# Fitting a nanobody to a helical face of YxlF

A surface that mixes hydrophobic and charged side chains poses an awkward problem: a binder must cover the greasy parts without stranding the charges away from water. This site on YxlF, a putative ABC transporter ATP-binding protein, was such a surface, mostly helical with some adjoining loops. All structures and outcomes here were computed, and no assay tested them.

Target sequence: MPAIEIVGLRKSYGTFDAVRDVSFAVEPGRVVGLLGPNGAGKTTTLNVLLGLASASAGTATIQGSPYAALEKPGQVVGALLDAGGLHPGRSGRDHLRVLATAAGIGGRRVDEVLALVGMDRAADRRVRTYSLGMRQRIGLAAALLGDPQVLVLDEPANGLDPAGMRWMREVLRSFADAGGAVLLASHVLAEVTQVADDLVVIGQGQVIADGPLTDLVRGESLEDFYLNLTAETEGVR

Starting nanobody: QVQLVESGGGLVQAGGSLRLSCAASGSNAKPLLRGWYRQAPGKQRELVAAIDIGDVIYYADSVKGRFTLSRDNAKNTVYLQMNSLKPEDTAVYYCNVILRRTYWGQGTQVTVSS

Backbone model:
Amino acid sequence: MPAIEIVGLRKSYGTFDAVRDVSFAVEPGRVVGLLGPNGAGKTTTLNVLLGLASASAGTATIQGSPYAALEKPGQVVGALLDAGGLHPGRSGRDHLRVLATAAGIGGRRVDEVLALVGMDRAADRRVRTYSLGMRQRIGLAAALLGDPQVLVLDEPANGLDPAGMRWMREVLRSFADAGGAVLLASHVLAEVTQVADDLVVIGQGQVIADGPLTDLVRGESLEDFYLNLTAETEGVR
Amino acid sequence: QVQLVESGGGLVQAGGSLRLSCAASGSNAKPLLRGWYRQAPGKQRELVAAIDIGDVIYYADSVKGRFTLSRDNAKNTVYLQMNSLKPEDTAVYYCNVILRRTYWGQGTQVTVSS
């Protein structure tokens, strides 16, 4: 059974079709990269999957259920969508404590996820003093708080230095190798190809290509593959 | 399930050496952290040495220069080489591995006689 399954997904806002027809699956133990230019439908697809928006048609399920039907969704799926959820006057530990209390999760788990992301020593400093990398680590700790089987990340490496990017890739790879499922959205080919098992290329709200990364590369330049696939669809709007 | 097997403890005279090992099984995933903690009688468990997923190694100040942490990823094993041992190093040493959760070994006794 796929950990994430999206079938015939459509999402429209009036006459604008943000997602026209998106279908793909993420299996346990796999990292799937959702790759496409900004405006291609990536964030809308993730928002529907995570119950932040309703589908106009089709289905999106996590572990066989729509997000809205999950009793304790944070114990099934963890999400890192953007860095803009942290109060600058609050410490990283206090942020996680608020989330844990709301979810009925004990303080031992807060300490555990801080250790998981290497923020246990810096957790008591105020977020205003954090680098972007430290904020992203707290965001990932929040996503892991409920000990989920599935991670959904929107542009998680955006703005990180090379060491932070490598760390993020290694963590996602480790999560998948432990049997978890990872859906990673990005517009940057190089970020995706360094960690993904499978690629889903999206343009103008539609899946253009998908499959194992190794099958989608037929030469030395995956960049040319991506540019060729997306150039045709961008001209249709 | 993740299983941790510790070995290498024992009794040694001050100034001597021991090598601890911890083999992990039950997961193919690279740990986010691997290392050693210790707990002396009547004291809290404290960090001795650890290596994170980015290969950064951390040591407690009390063991820097005397203890060396290393690993063999093919065997999913982490090692702690303990040299110039002192009586105050006497403790139960616990292997610690962090994946999606924190895992602890059963502990191995290290006793340093004066």

Residues are numbered sequentially along each chain, not by an antibody convention. Each candidate was made from the running best and compared with it. Substitutions always refer to the nanobody.

## Ile98Asp

Ile98Asp had far lower predicted affinity than the starting design. Ile98, in CDR3, had rested against the target's Leu116, and with aspartate the nanobody could not be placed reliably. A carboxylate was probably costly to bury against leucine.

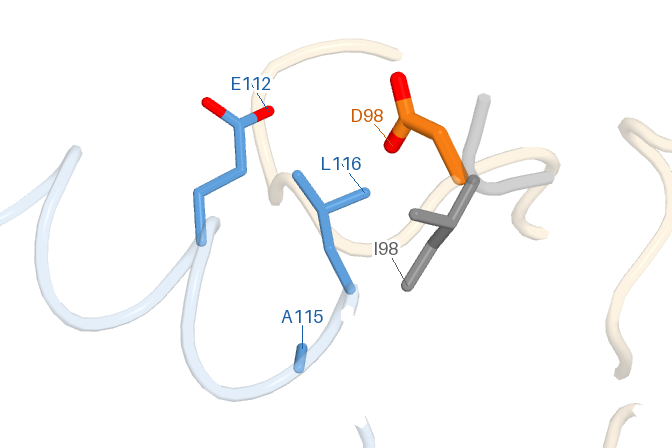
Ile98Asp overlaid on the earlier pose near Glu112, Ala115 and Leu116, with the old side chain gray, the new one orange and target residues blue. Each close-up shows one of several predicted models, with close polar atoms joined by dashes; the text goes by what most predictions agree on, which may be fewer bonds.

## Ala29Lys and Ile53His

For Ala29Lys with Ile53His, the model expected binding to fall sharply. Ala29 in CDR1 had touched the target's Asp177 and Ala178, while Ile53 in CDR2 lay against its Glu170 and Val171. No dependable pose remained. Both replacements were more polar, but either could have been responsible.

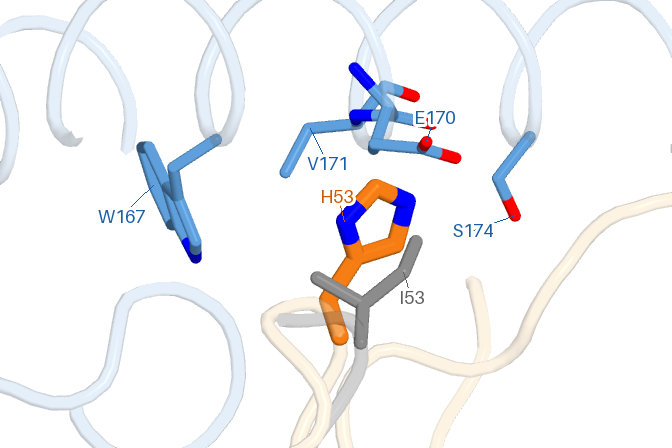
Ile53His overlaid on the earlier pose beside target Trp167, Glu170, Val171 and Ser174.

## Lys30Pro and Leu32Phe

With Lys30Pro and Leu32Phe in CDR1, predicted binding was much weaker, and the pose was uncertain. Lys30 had formed a salt bridge with the target's Glu170 and a backbone hydrogen bond to Ser174, though it sat near the like-charged Arg166. Leu32 had met target Leu116. Proline removed a charge and a backbone NH, while phenylalanine added rigid bulk, and their effects could not be separated.

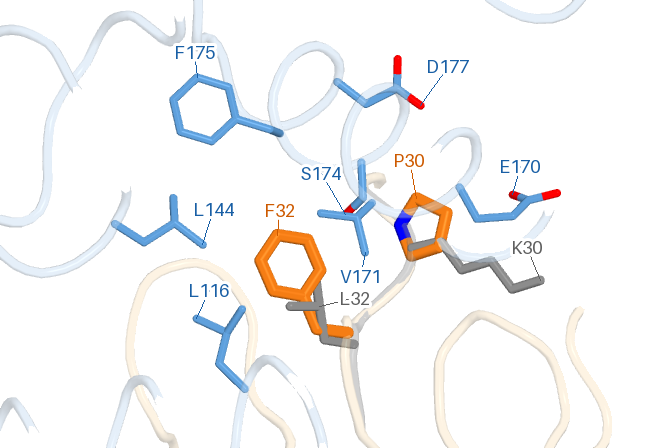
Lys30Pro and Leu32Phe near target Leu116, Glu170, Ser174 and Phe175.

## Tyr58Phe and Ile98Leu

Tyr58Phe with Ile98Leu was predicted to leave the nanobody less able to bind, with no trustworthy pose. Tyr58 in CDR2 had made no consistent contact, so suspicion fell on Ile98, where shifting the side-chain branch may have spoiled the fit to target Leu116.

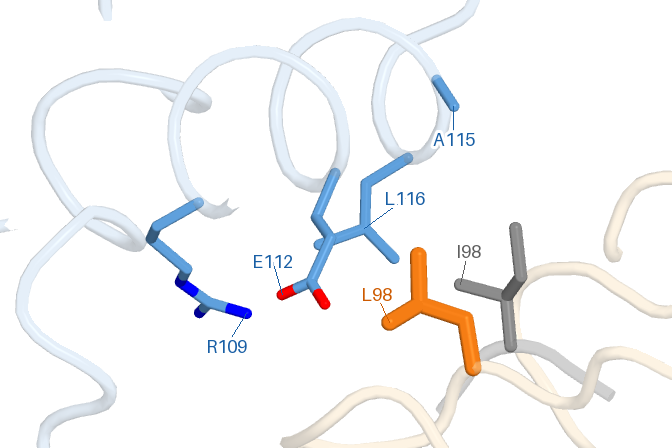
Ile98Leu beside target Glu112, Ala115 and Leu116.

## Arg100Phe and Arg101Phe

Arg100Phe with Arg101Phe probably made a far worse binder. Both CDR3 arginines had formed salt bridges with the target's Asp147, and Arg100 had also hydrogen-bonded to the Pro148 backbone and leaned on Phe175. Phenyl rings could supply none of those polar interactions, which may explain why no clear pose emerged.

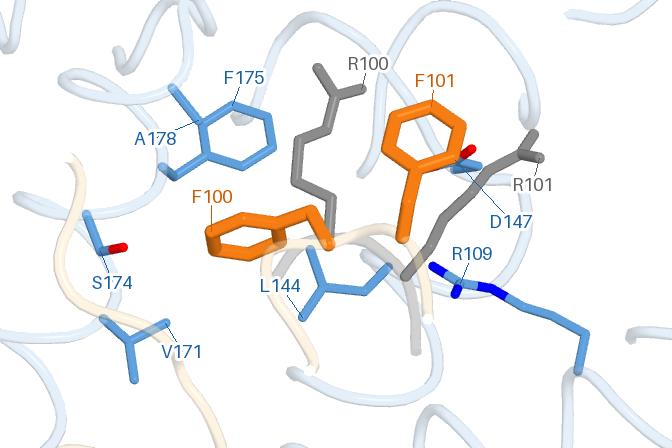
Arg100Phe and Arg101Phe near target Asp147 and Phe175.

## Leu32Met

Leu32Met raised predicted affinity and became the running best. Where leucine had reached only the target's Leu116, methionine also touched Val171, Ser174 and Phe175. Its longer, flexible chain apparently filled the space between them better. Elsewhere, the target's Arg121 gained a backbone hydrogen bond from nanobody Tyr59 and a salt bridge with framework Asp61.

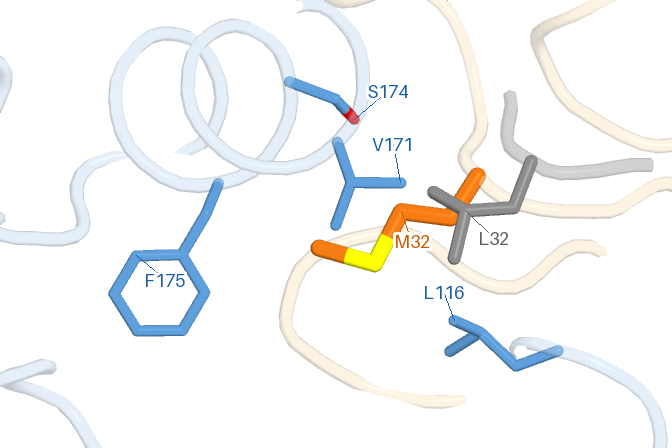
Leu32Met among target Leu116, Val171, Ser174 and Phe175.

## Ile53Leu and Ile98Leu

For Ile53Leu with Ile98Leu, binding was expected to drop steeply from the Met32 running best. The isoleucines had covered the target's Glu170 and Val171, and its Leu116, respectively; the leucines gave no reliable pose. Since size and hydrophobicity were unchanged, shape probably mattered at one or both positions.

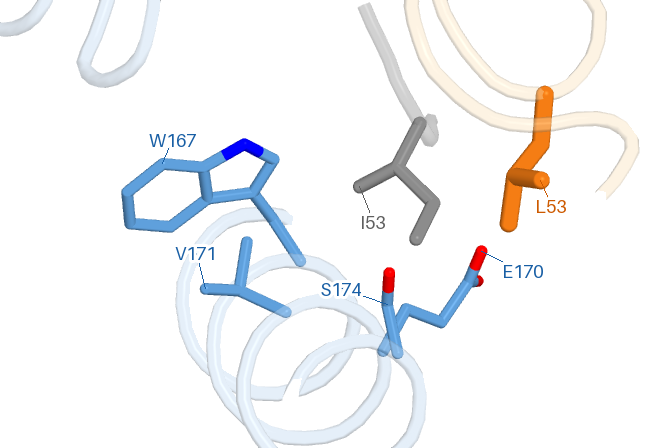
Ile53Leu overlaid on the earlier pose beside target Glu170 and Val171.

## Ile53Phe and Ile98Val

With Ile53Phe and Ile98Val in place, modelled binding was far weaker and the placement doubtful. A ring may have crowded the target's Glu170 and Val171, or valine may have fallen short of Leu116. The pair could not distinguish these explanations.

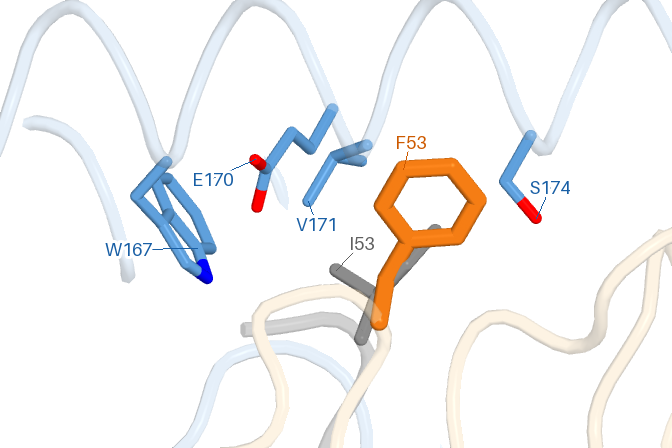
Ile53Phe beside target Trp167, Glu170, Val171 and Ser174.

## Asp52Val

Asp52Val, in CDR2, was predicted to leave the nanobody less able to bind. Aspartate had only grazed the target's Trp167, and valine also brushed Ala115 and Leu116. Nanobody Arg45 and Trp104 gained contact with target Arg108, and Gly54 gained a backbone hydrogen bond to Glu170. These contacts did not explain the decline.

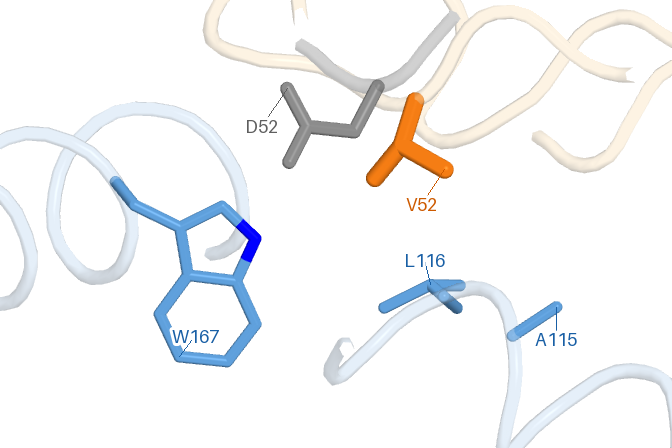
Asp52Val near target Ala115, Leu116 and Trp167.

## Ile53Gly

Ile53Gly probably gave a much poorer binder, and its pose was unresolved. Glycine removed the side chain that had covered the target's Glu170 and Val171, and may also have loosened CDR2. This lone substitution suggested that position 53 needed some bulk.

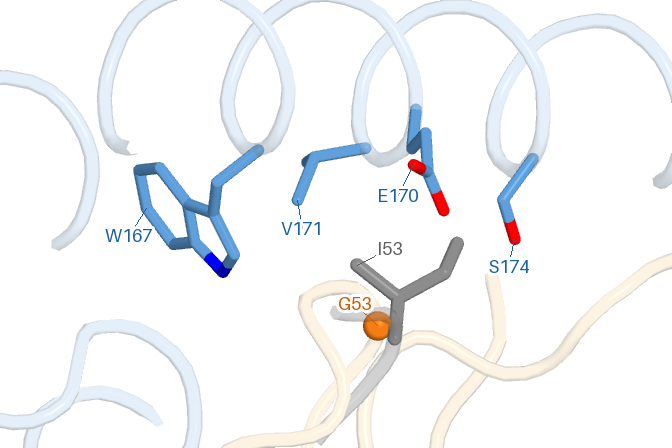
Ile53Gly overlaid on the earlier pose beside target Glu170 and Val171.

## Arg100Asn

Arg100Asn lowered predicted affinity. In the running best, Arg100 hydrogen-bonded to the target's Pro148 backbone and lay along Gln149 and Phe175. Asparagine kept Phe175 but turned to Ala178, touching it and bonding to its backbone, while nanobody Thr102 lost its hydrogen bond to target Glu112. The shorter side chain seemed unable to reach the Pro148 loop.

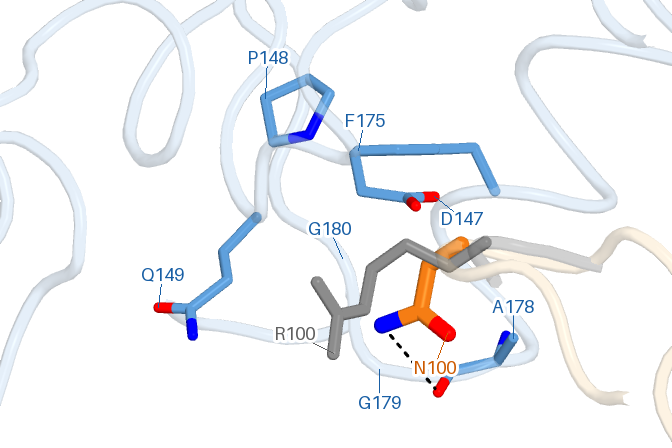
Arg100Asn near target Pro148, Gln149, Phe175 and Ala178.

## Ile98Asn

For Ile98Asn, the model expected a large fall in binding and found no convincing pose. Like aspartate, the amide was a poor partner for the target's Leu116, suggesting that polarity was unwelcome here even without charge.

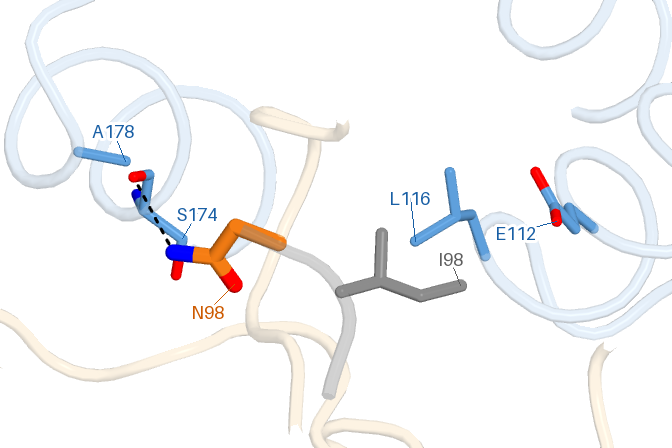
Ile98Asn near target Glu112 and Leu116.

## Ile98Pro

With Ile98Pro in place, computed binding was far weaker, again without a settled pose. Although nonpolar, proline may have distorted the CDR3 backbone and given up isoleucine's reach toward target Leu116.

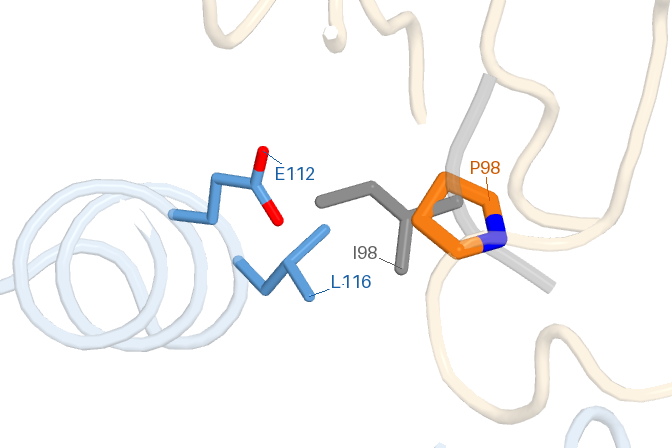
Ile98Pro near target Glu112 and Leu116.

## Ile53Val and Gly54Val

Ile53Val with Gly54Val was predicted to leave the nanobody far better able to bind, and became the running best. Val53 kept isoleucine's contacts with the target's Glu170 and Val171. Gly54 had merely skimmed Trp167 and Glu170, whereas Val54 sat against both and Arg166. Nanobody Met32 gained a backbone hydrogen bond to target Ser174, and Leu99 reached Ala178. Filling the space at position 54 was a plausible cause, though neither substitution was tested alone.

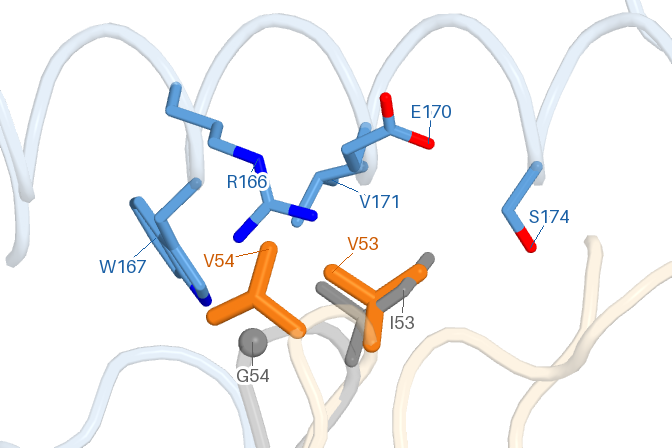
Ile53Val and Gly54Val against target Arg166, Trp167, Glu170 and Val171.

## Ala29Val and Leu33Phe

Ala29Val with Leu33Phe probably made a better binder, and both were carried forward. Val29 retained the target's Asp177 and Ala178, while Phe33, also in CDR1, extended leucine's contact with Ala115 to include Leu116. Nanobody Leu99 lost its contact with Ala178. The added nonpolar surface may have outweighed that loss, but the credit could not be divided.

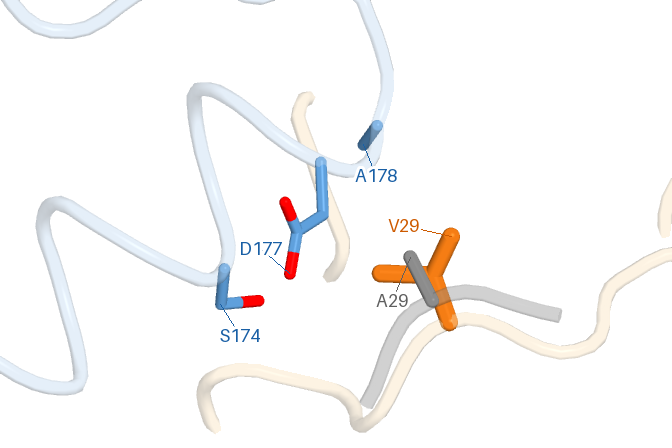
Ala29Val beside target Ser174, Asp177 and Ala178.

## Met32Leu and Ile98Tyr

Met32Leu with Ile98Tyr had lower predicted affinity than the running best. Leu32 kept the target's Leu116, Val171 and Ser174 but lost Phe175, and Tyr98 still met Leu116. Nanobody Leu99 and Arg100 gained contact with target Ala178, and Arg100 with Gly180, but Thr102 and Trp104 lost their hydrogen bonds to Glu112. Undoing Leu32Met probably contributed, and tyrosine may also have displaced CDR3.

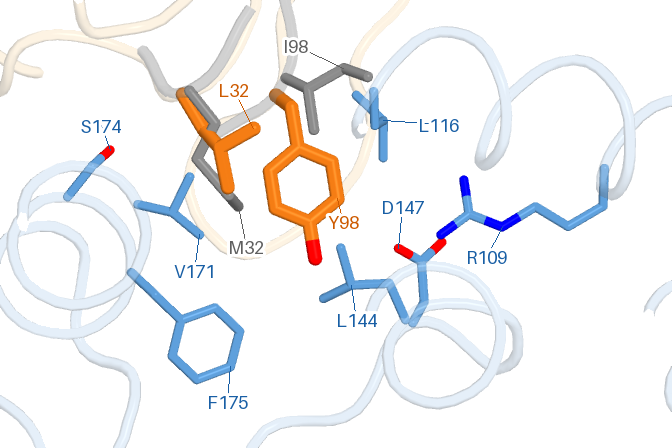
Met32Leu and Ile98Tyr near target Leu116, Val171, Ser174 and Phe175.

## What this target wants from a binder

The best design carried Ala29Val, Leu32Met, Leu33Phe, Ile53Val and Gly54Val. It had a confidently modelled interface and was predicted to bind far better than the start.

Final nanobody: QVQLVESGGGLVQAGGSLRLSCAASGSNVKPMFRGWYRQAPGKQRELVAAIDVVDVIYYADSVKGRFTLSRDNAKNTVYLQMNSLKPEDTAVYYCNVILRRTYWGQGTQVTVSS

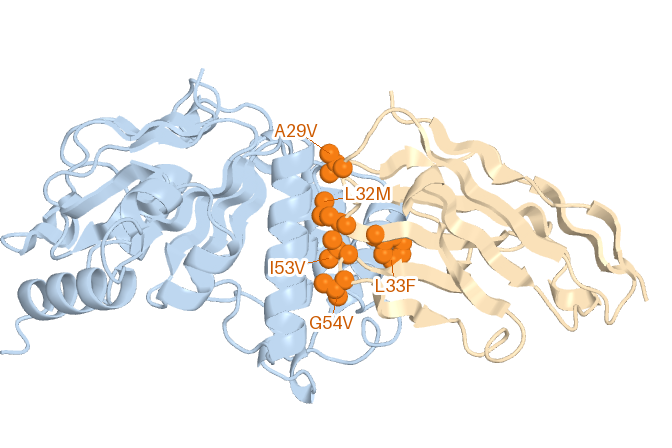
The final complex, with the target pale blue, the nanobody pale orange and side chains differing from the start as orange spheres.

The predictions favored closely fitted nonpolar side chains at the center. Flexible Met32 spanned the target's Leu116, Val171 and Phe175, while Phe33 and Ile98 covered Leu116 as well. Compact, β-branched valines suited positions 53 and 54, against the target helix from Arg166 to Val171, and position 29, beside Asp177 and Ala178, though these valines and Phe33 were introduced only in paired substitutions.

At the rim, the predictions favored keeping polar partners: a long Arg100 reaching the target's Pro148 backbone, Thr102 and Trp104 bonding to Glu112, and Tyr59 and Asp61 engaging Arg121. The nanobody backbone at positions 30 and 32 bonded to target Ser174.

They argued against polar residues or proline at position 98, glycine at 53, valine at 52, asparagine at 100, and replacing both Arg100 and Arg101 with phenylalanine. Every candidate that altered Ile98 fared worse, even with conservative replacements, so hydrophobicity alone was a poor guide to fit.